# Single-residue edits to a minibinder for an M15 family peptidase

Target, an M15 family peptidase from Pseudomonadota (possibly one domain of it): MTWRQIVDRSEGHIARLAPGFKERVAKWYQELTAKRIPVLIYCSVRTPKEQDELYAQGRSKKGMKVTNAKGTPVAQSFHCYGRAVDAVPCANTAVGGYTPSWDDEKTYQLMRNCAEKYDLRWLSFETPHFEDATFKDWRALAGVATSAPQAEKPTTAARKVGIRKP

Starting binder, 65 residues: QFESSDEAFDYAFDMLARTAFSGDPEFARGYAEELLERLRPYLSEEDIEDLRESHEAALEAAERR

This is the structural model for those sequences.
């Protein structure tokens, strides 16, 4: 992937996030870009139905267990509320372009240090995961959501190229 | 079913990463082959190559843990 492609995909994910969280993640991502750290955001919003499909893997469906969080009747993942992203730093390759550097612990620590000032929380047991630190857990999100609709995945037509700088 | 190639790419990328770190590299490789074949109608050759490169990087990182 080129760095432009990495940014375009990441900005597409940011655009789908819940209001307030979206703006903080955008500032975090802009700071990483300013530091010349190529980062791919590869997961963001997940519907409760999509979360249940992931939960079913290694249970009622073939595959490996990939999550312990259900989507219904109450979503147990920050992703279902549009308040989480999964991100990976990328490294330049010998043939040009960039590939995910999944074990780059030093760069992940830089990403985490930058994230704290934007009220983003990271998890020691799920290295790529960054979530909205203004909520303690998914139960806090579920309590707010009973008075408001859960986040819905926007169409891919909502992606933007060349998002303005902060 | 996917509404766009970008949606298919994002799904494949996430699933390949998760299975690469599951602790069973032979299952992960078989899973990737089946998934990419199923998603081939939605993906360009460049998308498939990017997904394969990411998957190999994830498998290599997982082996070092």
């Amino acid at each position: 992937m080129t760095w432009r492609q990495i940014v375009d995909r990441s900005e597409g994910h940011i655009a789908r996030l819940a209001p307030g969280f979206k703006e903080r993640v955008a500032k975090w991502y802009q700071e990483l870009t300013a530091k010349r750290i190529p980062v791919l955001i590869y997961c963001s919003v997940r519907t409760p139905k999509e979360q249940d499909e992931l939960y079913a893997q290694g249970r009622s469906k073939k595959g490996m267990k990939v999550t312990n969080a259900k989507g219904t009747p109450v979503a147990q993942s920050f992703h279902c509320y549009g308040r989480a992203v999964d991100a990976v730093p990328c490294a330049n390759t010998a043939v040009g372009g960039y590939t995910p550097s999944w074990d780059d612990e030093k760069t992940y620590q830089l990403m985490r240090n930058c994230a704290e000032k934007y009220d983003l929380r990271w998890l020691s047991f799920e290295t790529p995961h960054f979530e909205d630190a203004t909520f303690k857990d998914w139960r806090a999100l579920a309590g707010v959501a009973t008075s408001a609709p859960q986040a819905e995945k926007p169409t891919t037509a909502a992606r933007k190229v060349g998002i303005r700088k902060p | 079913q996917f509404e766009s190639s970008d949606e298919a790419f994002d799904y494949a990328f996430d699933m390949l990463a998760r299975t690469a770190f599951s602790g069973d590299p032979e299952f992960a490789r078989g899973y990737a082959e089946e998934l990419l074949e199923r998603l081939r109608p939605y993906l360009s050759e460049e998308d498939i190559e990017d997904l394969r490169e990411s998957h190999e990087a994830a498998l290599e990182a997982a082996e070092r843990r």

The site combined a hydrophobic patch (target Leu40, Tyr42, Pro100 and Trp102) with charged residues, including target Arg9, Arg46, Asp86 and Asp103, and a loop bearing target Met64 and Val66. The binder met it mainly through helices 1 and 3.

All structures and binding outcomes described here were computed, not measured. Each design carried one binder edit and was compared with its parent, the best design up to that point.

## 1. Asp14→Thr

Asp14→Thr, in helix 1, gave a predicted loss of affinity. The aspartate had packed against target Tyr42 and formed a salt bridge with target Arg46, despite lying near the like-charged target Asp86. Threonine only grazed target Tyr42 and Cys43, apparently giving up the salt bridge without supplying packing in return.

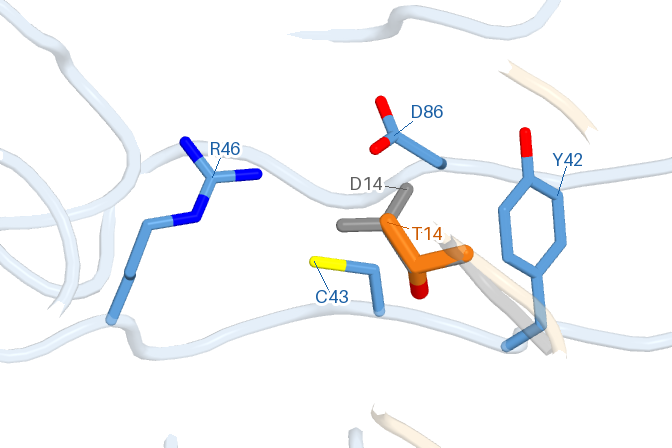
Asp14→Thr, with the old side chain in gray, the new in orange, and target Tyr42, Cys43, Arg46 and Asp86 in blue. Only one of the repeated predictions is pictured each time, with dashes for its possible hydrogen bonds; a bond that most other predictions lack is treated as absent in the text.

## 2. Asp6→Trp

With Asp6→Trp in helix 1, predicted affinity was essentially unchanged. A salt bridge to target Arg9 gave way to packing against target Asp8 and Arg9, and binder Ser54 lost its backbone hydrogen bond to target Trp102. The ring's broad contact may have offset these losses.

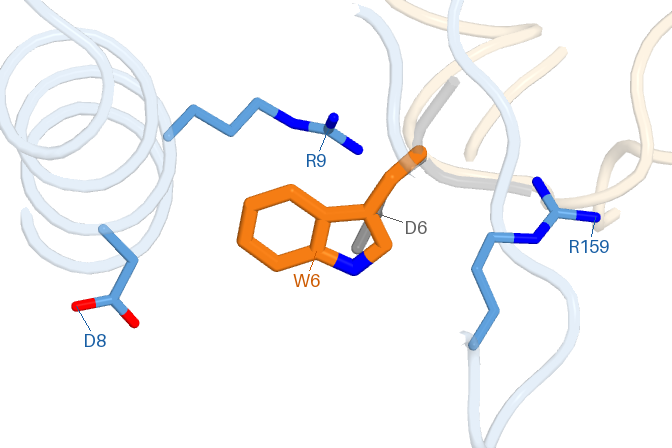
Asp6→Trp with target Asp8, Arg9 and Arg159.

## 3. Asp14→Glu

Asp14→Glu was computed to be neutral. Glutamate kept the contacts with target Tyr42 and Arg46 and added packing on target Cys43, but its charge still lay near target Asp86. The extra methylene seemed to leave the balance of attraction and repulsion intact.

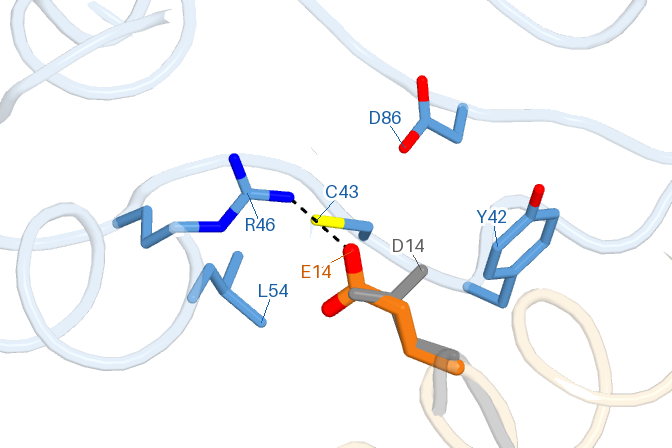
Asp14→Glu with target Tyr42, Cys43, Arg46, Leu54 and Asp86.

## 4. Arg64→Lys

Arg64→Lys, in helix 3, made no appreciable difference to predicted affinity. Lysine preserved the salt bridge to target Asp103, suggesting that either long, positive side chain could serve. Elsewhere, binder Asp24 replaced Phe27 against target Met64.

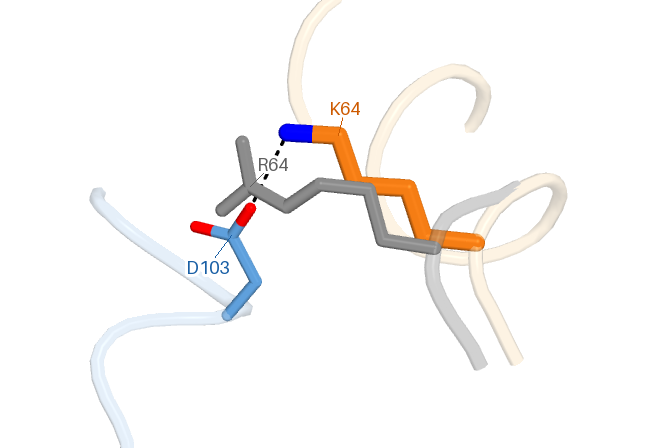
Arg64→Lys with target Asp103.

## 5. Ala61→Gly

Ala61→Gly, in helix 3, caused a large predicted loss. The alanine methyl had rested against target Trp102 and Asp103; without it, the binder could not be placed reliably. Both the missing contact and glycine's tendency to destabilize helices may have contributed.

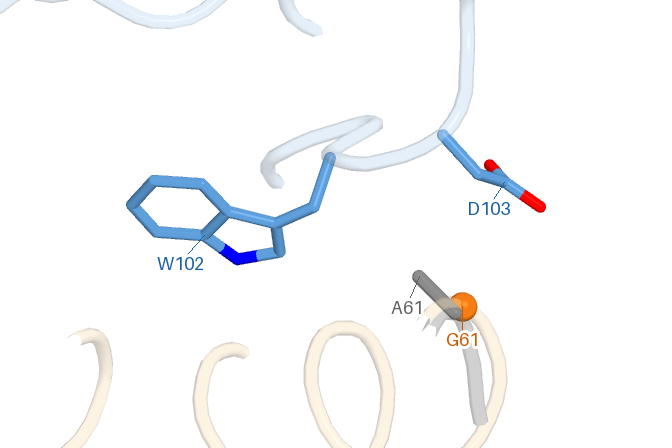
Ala61→Gly with target Trp102 and Asp103.

## 6. Ser22→Ile

Predicted affinity decreased with Ser22→Ile in helix 1. Serine had lain against target Met64, whereas isoleucine found no stable partner. The binder shifted, and its Phe27 left target Gly63. A bulky, branched side chain may have fitted poorly beside this loop.

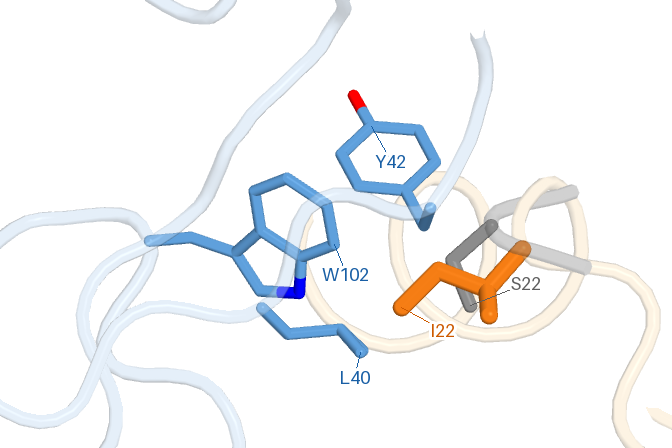
Ser22→Ile, with the old binder laid onto the new pose and target Leu40, Tyr42 and Trp102 drawn.

## 7. Ala57→Leu

Ala57→Leu, in helix 3, was computed to be unfavorable. Alanine had only brushed target Thr99, Pro100 and Trp102. Leucine packed against target Thr99, but the binder moved, suggesting that the larger group could not fit without disturbing the interface.

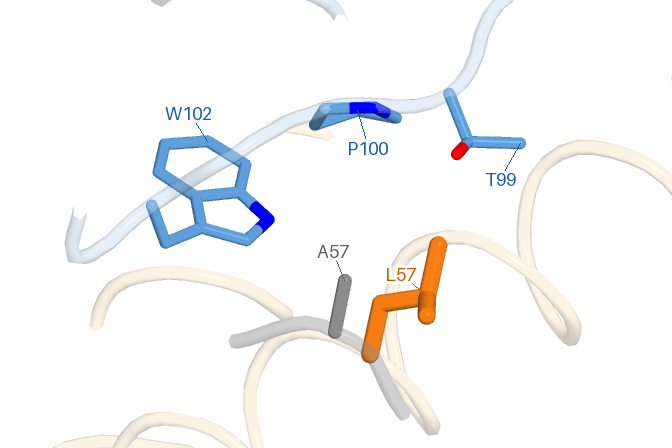
Ala57→Leu with target Thr99, Pro100 and Trp102.

## 8. Arg64→Glu

Arg64→Glu was computed to be strongly unfavorable. The parent's arginine had paired with target Asp103, and after the charge reversal no reliable binding arrangement emerged. Replacing an attraction with a repulsion was the likely cause.

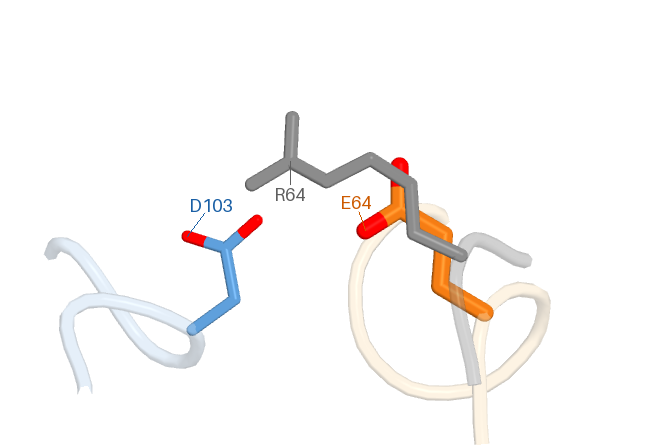
Arg64→Glu with target Asp103.

## 9. Phe21→Leu

Phe21→Leu, in helix 1, produced a predicted gain. Both side chains packed against target Trp102, and binder Ser54 lost its backbone hydrogen bond to that residue. The contacts did not explain the gain, though the smaller leucine may have fitted the indole ring better. This design became the parent.

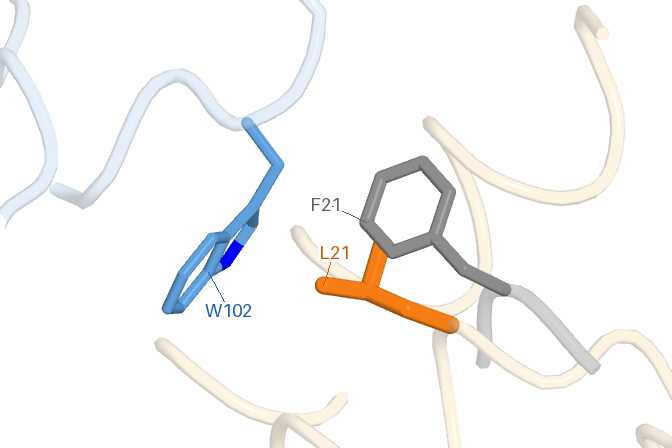
Phe21→Leu with target Trp102.

## 10. Arg64→Tyr

Predicted affinity fell sharply with Arg64→Tyr. The salt bridge to target Asp103 disappeared, and tyrosine made no lasting contact with the target. Together with the lysine and glutamate designs, this suggested a need for positive charge, since even an uncharged replacement fared poorly.

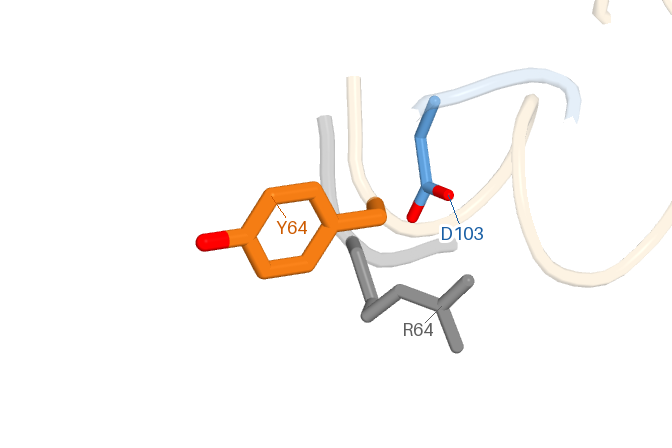
Arg64→Tyr with target Asp103.

## 11. Ala61→Val

Ala61→Val led to a predicted loss. In this parent, alanine touched target Asp103; valine also reached target Trp102, while binder Glu46 lost its hydrogen bond to target Gln5. Glycine and valine both suit helices less well than alanine, which may have mattered more than added contact.

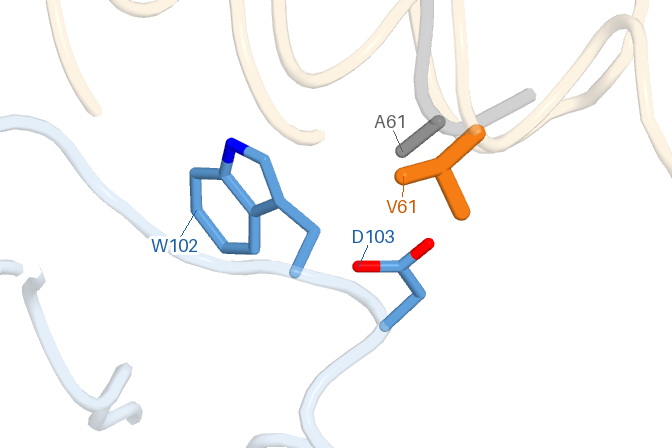
Ala61→Val with target Trp102 and Asp103.

## 12. Phe13→Leu

For Phe13→Leu, in helix 1, the predicted loss was large. Phenylalanine had spanned target Leu40, Tyr42, Pro100 and Trp102, whereas leucine reached only the two aromatic residues. The binder shifted, and new hydrogen bonds from its Ser54 to target Trp102 did not compensate. The full ring appeared necessary to fill this patch.

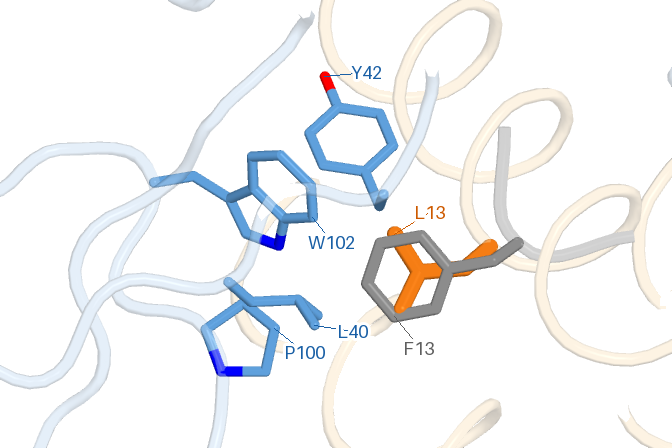
Phe13→Leu with target Leu40, Tyr42, Pro100 and Trp102.

## 13. Asp14→Tyr

Predicted affinity increased with Asp14→Tyr. Tyrosine gave up the salt bridge to target Arg46, removed the negative charge near target Asp86, and packed against target Leu54 and Val66. The binder shifted, gaining hydrogen bonds from its Tyr11 to target Gln57 and from its Arg18 to the target Val66 backbone. Because threonine had also removed the charge, the ring's reach probably made the difference. The edit was carried forward.

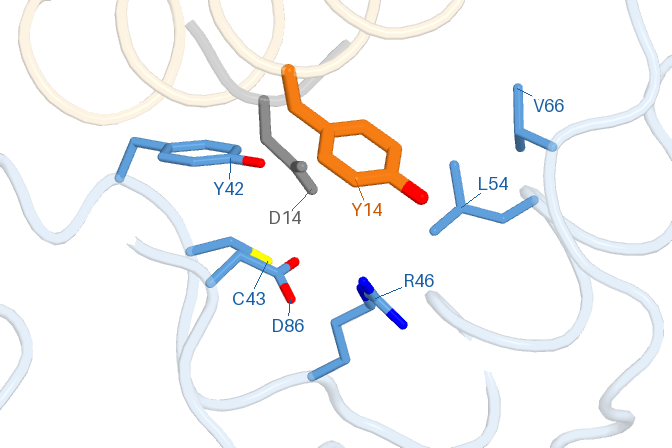
Asp14→Tyr with target Tyr42, Cys43, Arg46, Leu54, Val66 and Asp86.

## 14. Gln1→Met

Gln1→Met left predicted affinity about where it was. Neither side chain engaged the target consistently from the binder's N-terminal loop. Binder Tyr11 lost its hydrogen bond to target Gln57, at no evident cost.

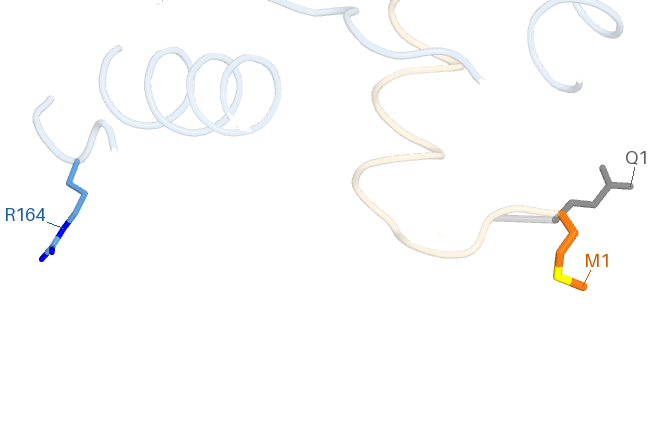
Gln1→Met with target Arg164.

## 15. Asp50→Glu

Asp50→Glu, in helix 3, decreased predicted affinity. Glutamate retained the packing against target Met1 and added a hydrogen bond to its backbone. However, binder Glu46 lost its bond to target Gln5, and binder Tyr14 left target Val66. The longer side chain may have gained its bond at the expense of the wider fit.

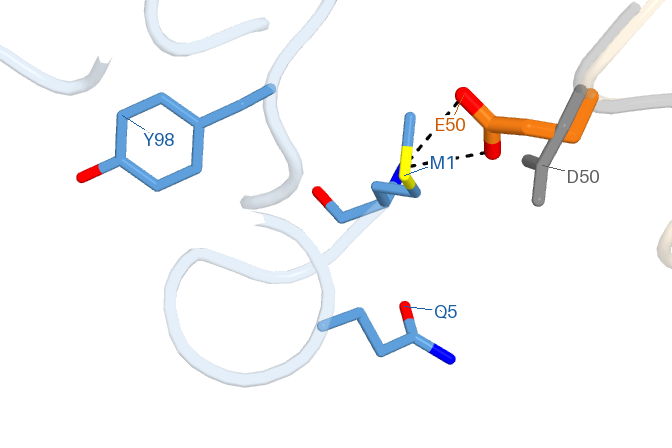
Asp50→Glu with target Met1, Gln5 and Tyr98.

## 16. Asp10→Glu

Asp10→Glu, in helix 1, was computed to be favorable. Aspartate had formed a salt bridge with target Arg9 and a hydrogen bond with target His13. Glutamate instead packed against that histidine and reached target Arg16, while binder Asp47 paired with target Arg9. Engaging both arginines may have outweighed lost contacts with target Gln57 and Val66. This design became the parent.

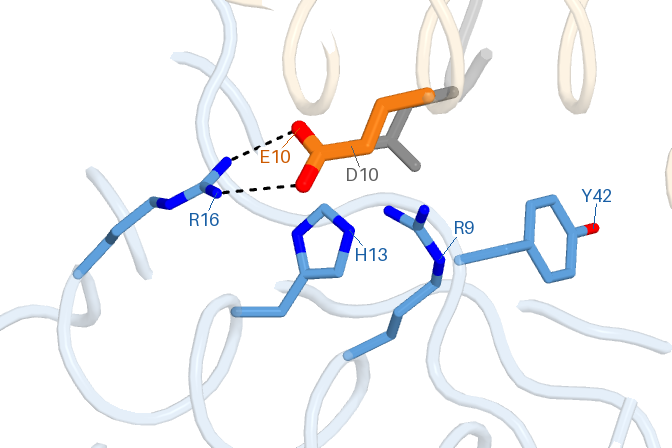
Asp10→Glu with target Arg9, His13, Arg16 and Tyr42.

## 17. Glu53→Thr

Glu53→Thr, in helix 3, brought neither a clear predicted gain nor a loss. Both residues made only marginal contact with target Thr99, consistent with a peripheral position. Binder Thr19 gained packing against target Met64, without evident benefit.

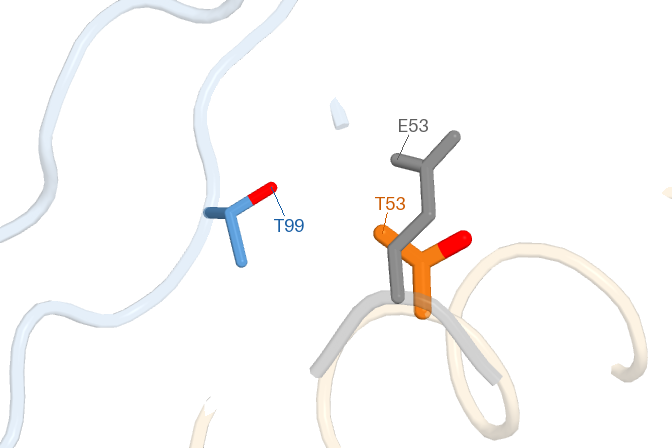
Glu53→Thr with target Thr99.

## 18. Met15→Thr

Met15→Thr, in helix 1, resulted in a predicted loss. Methionine had lightly touched target Leu54 and Gln57, and threonine formed a hydrogen bond with the latter. Binder Tyr14 moved off target Tyr42 and gained contact with target Val66. That rearrangement, or threonine's weaker helix preference, may have outweighed the new bond.

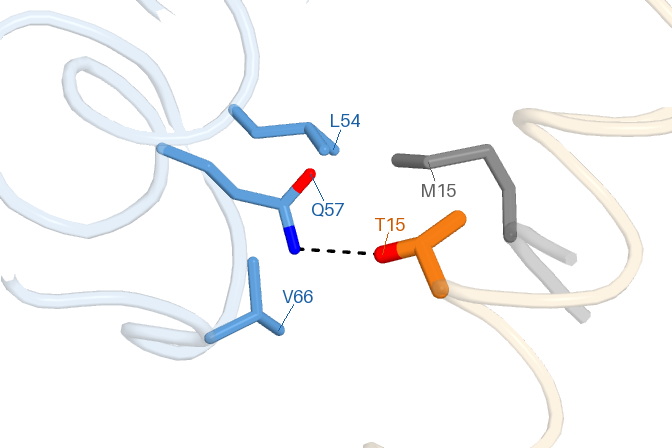
Met15→Thr with target Leu54, Gln57 and Val66.

## Final design and target preferences

Design 16 was the best overall, combining Phe21→Leu, Asp14→Tyr and Asp10→Glu. Its interface was modelled with confidence, and its predicted affinity was far higher than that of the starting binder.

Final sequence: QFESSDEAFEYAFYMLARTALSGDPEFARGYAEELLERLRPYLSEEDIEDLRESHEAALEAAERR

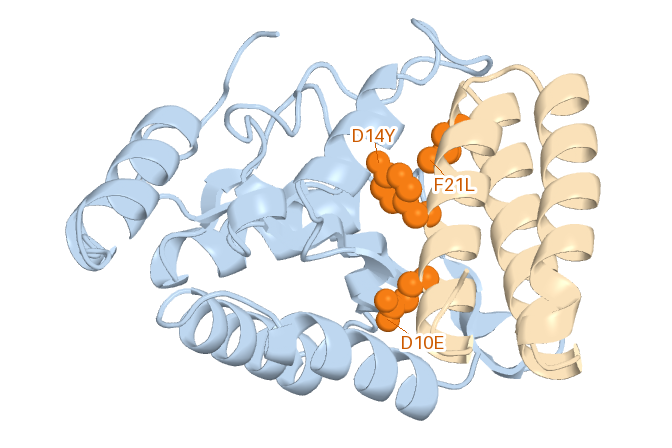
The final complex, with the target in pale blue, the binder in pale orange, and side chains that differ from the start as orange spheres.

The predictions favored a hydrophobic center on helix 1. Binder Phe13 covered target Leu40, Tyr42, Pro100 and Trp102, and binder Tyr14 finally lay against target Tyr42, Cys43 and Leu54. Target Trp102 was also met by binder Ala17, Leu21 and Ala58, with leucine preferred to phenylalanine at position 21.

Around this center, the predictions favored complementary charges: glutamate at binder position 10 to reach target Arg16, and arginine or lysine at position 64 for target Asp103. Binder Asp6 and Asp47 paired with target Arg9, although position 6 also tolerated tryptophan.

The predictions disfavored shrinking binder Phe13, removing the positive charge at position 64, replacing Ala61 with glycine or valine, enlarging Ser22, Asp50 or Ala57, and placing threonine at position 14 or 15. An added contact was often no advantage when it came with a disturbed fit elsewhere.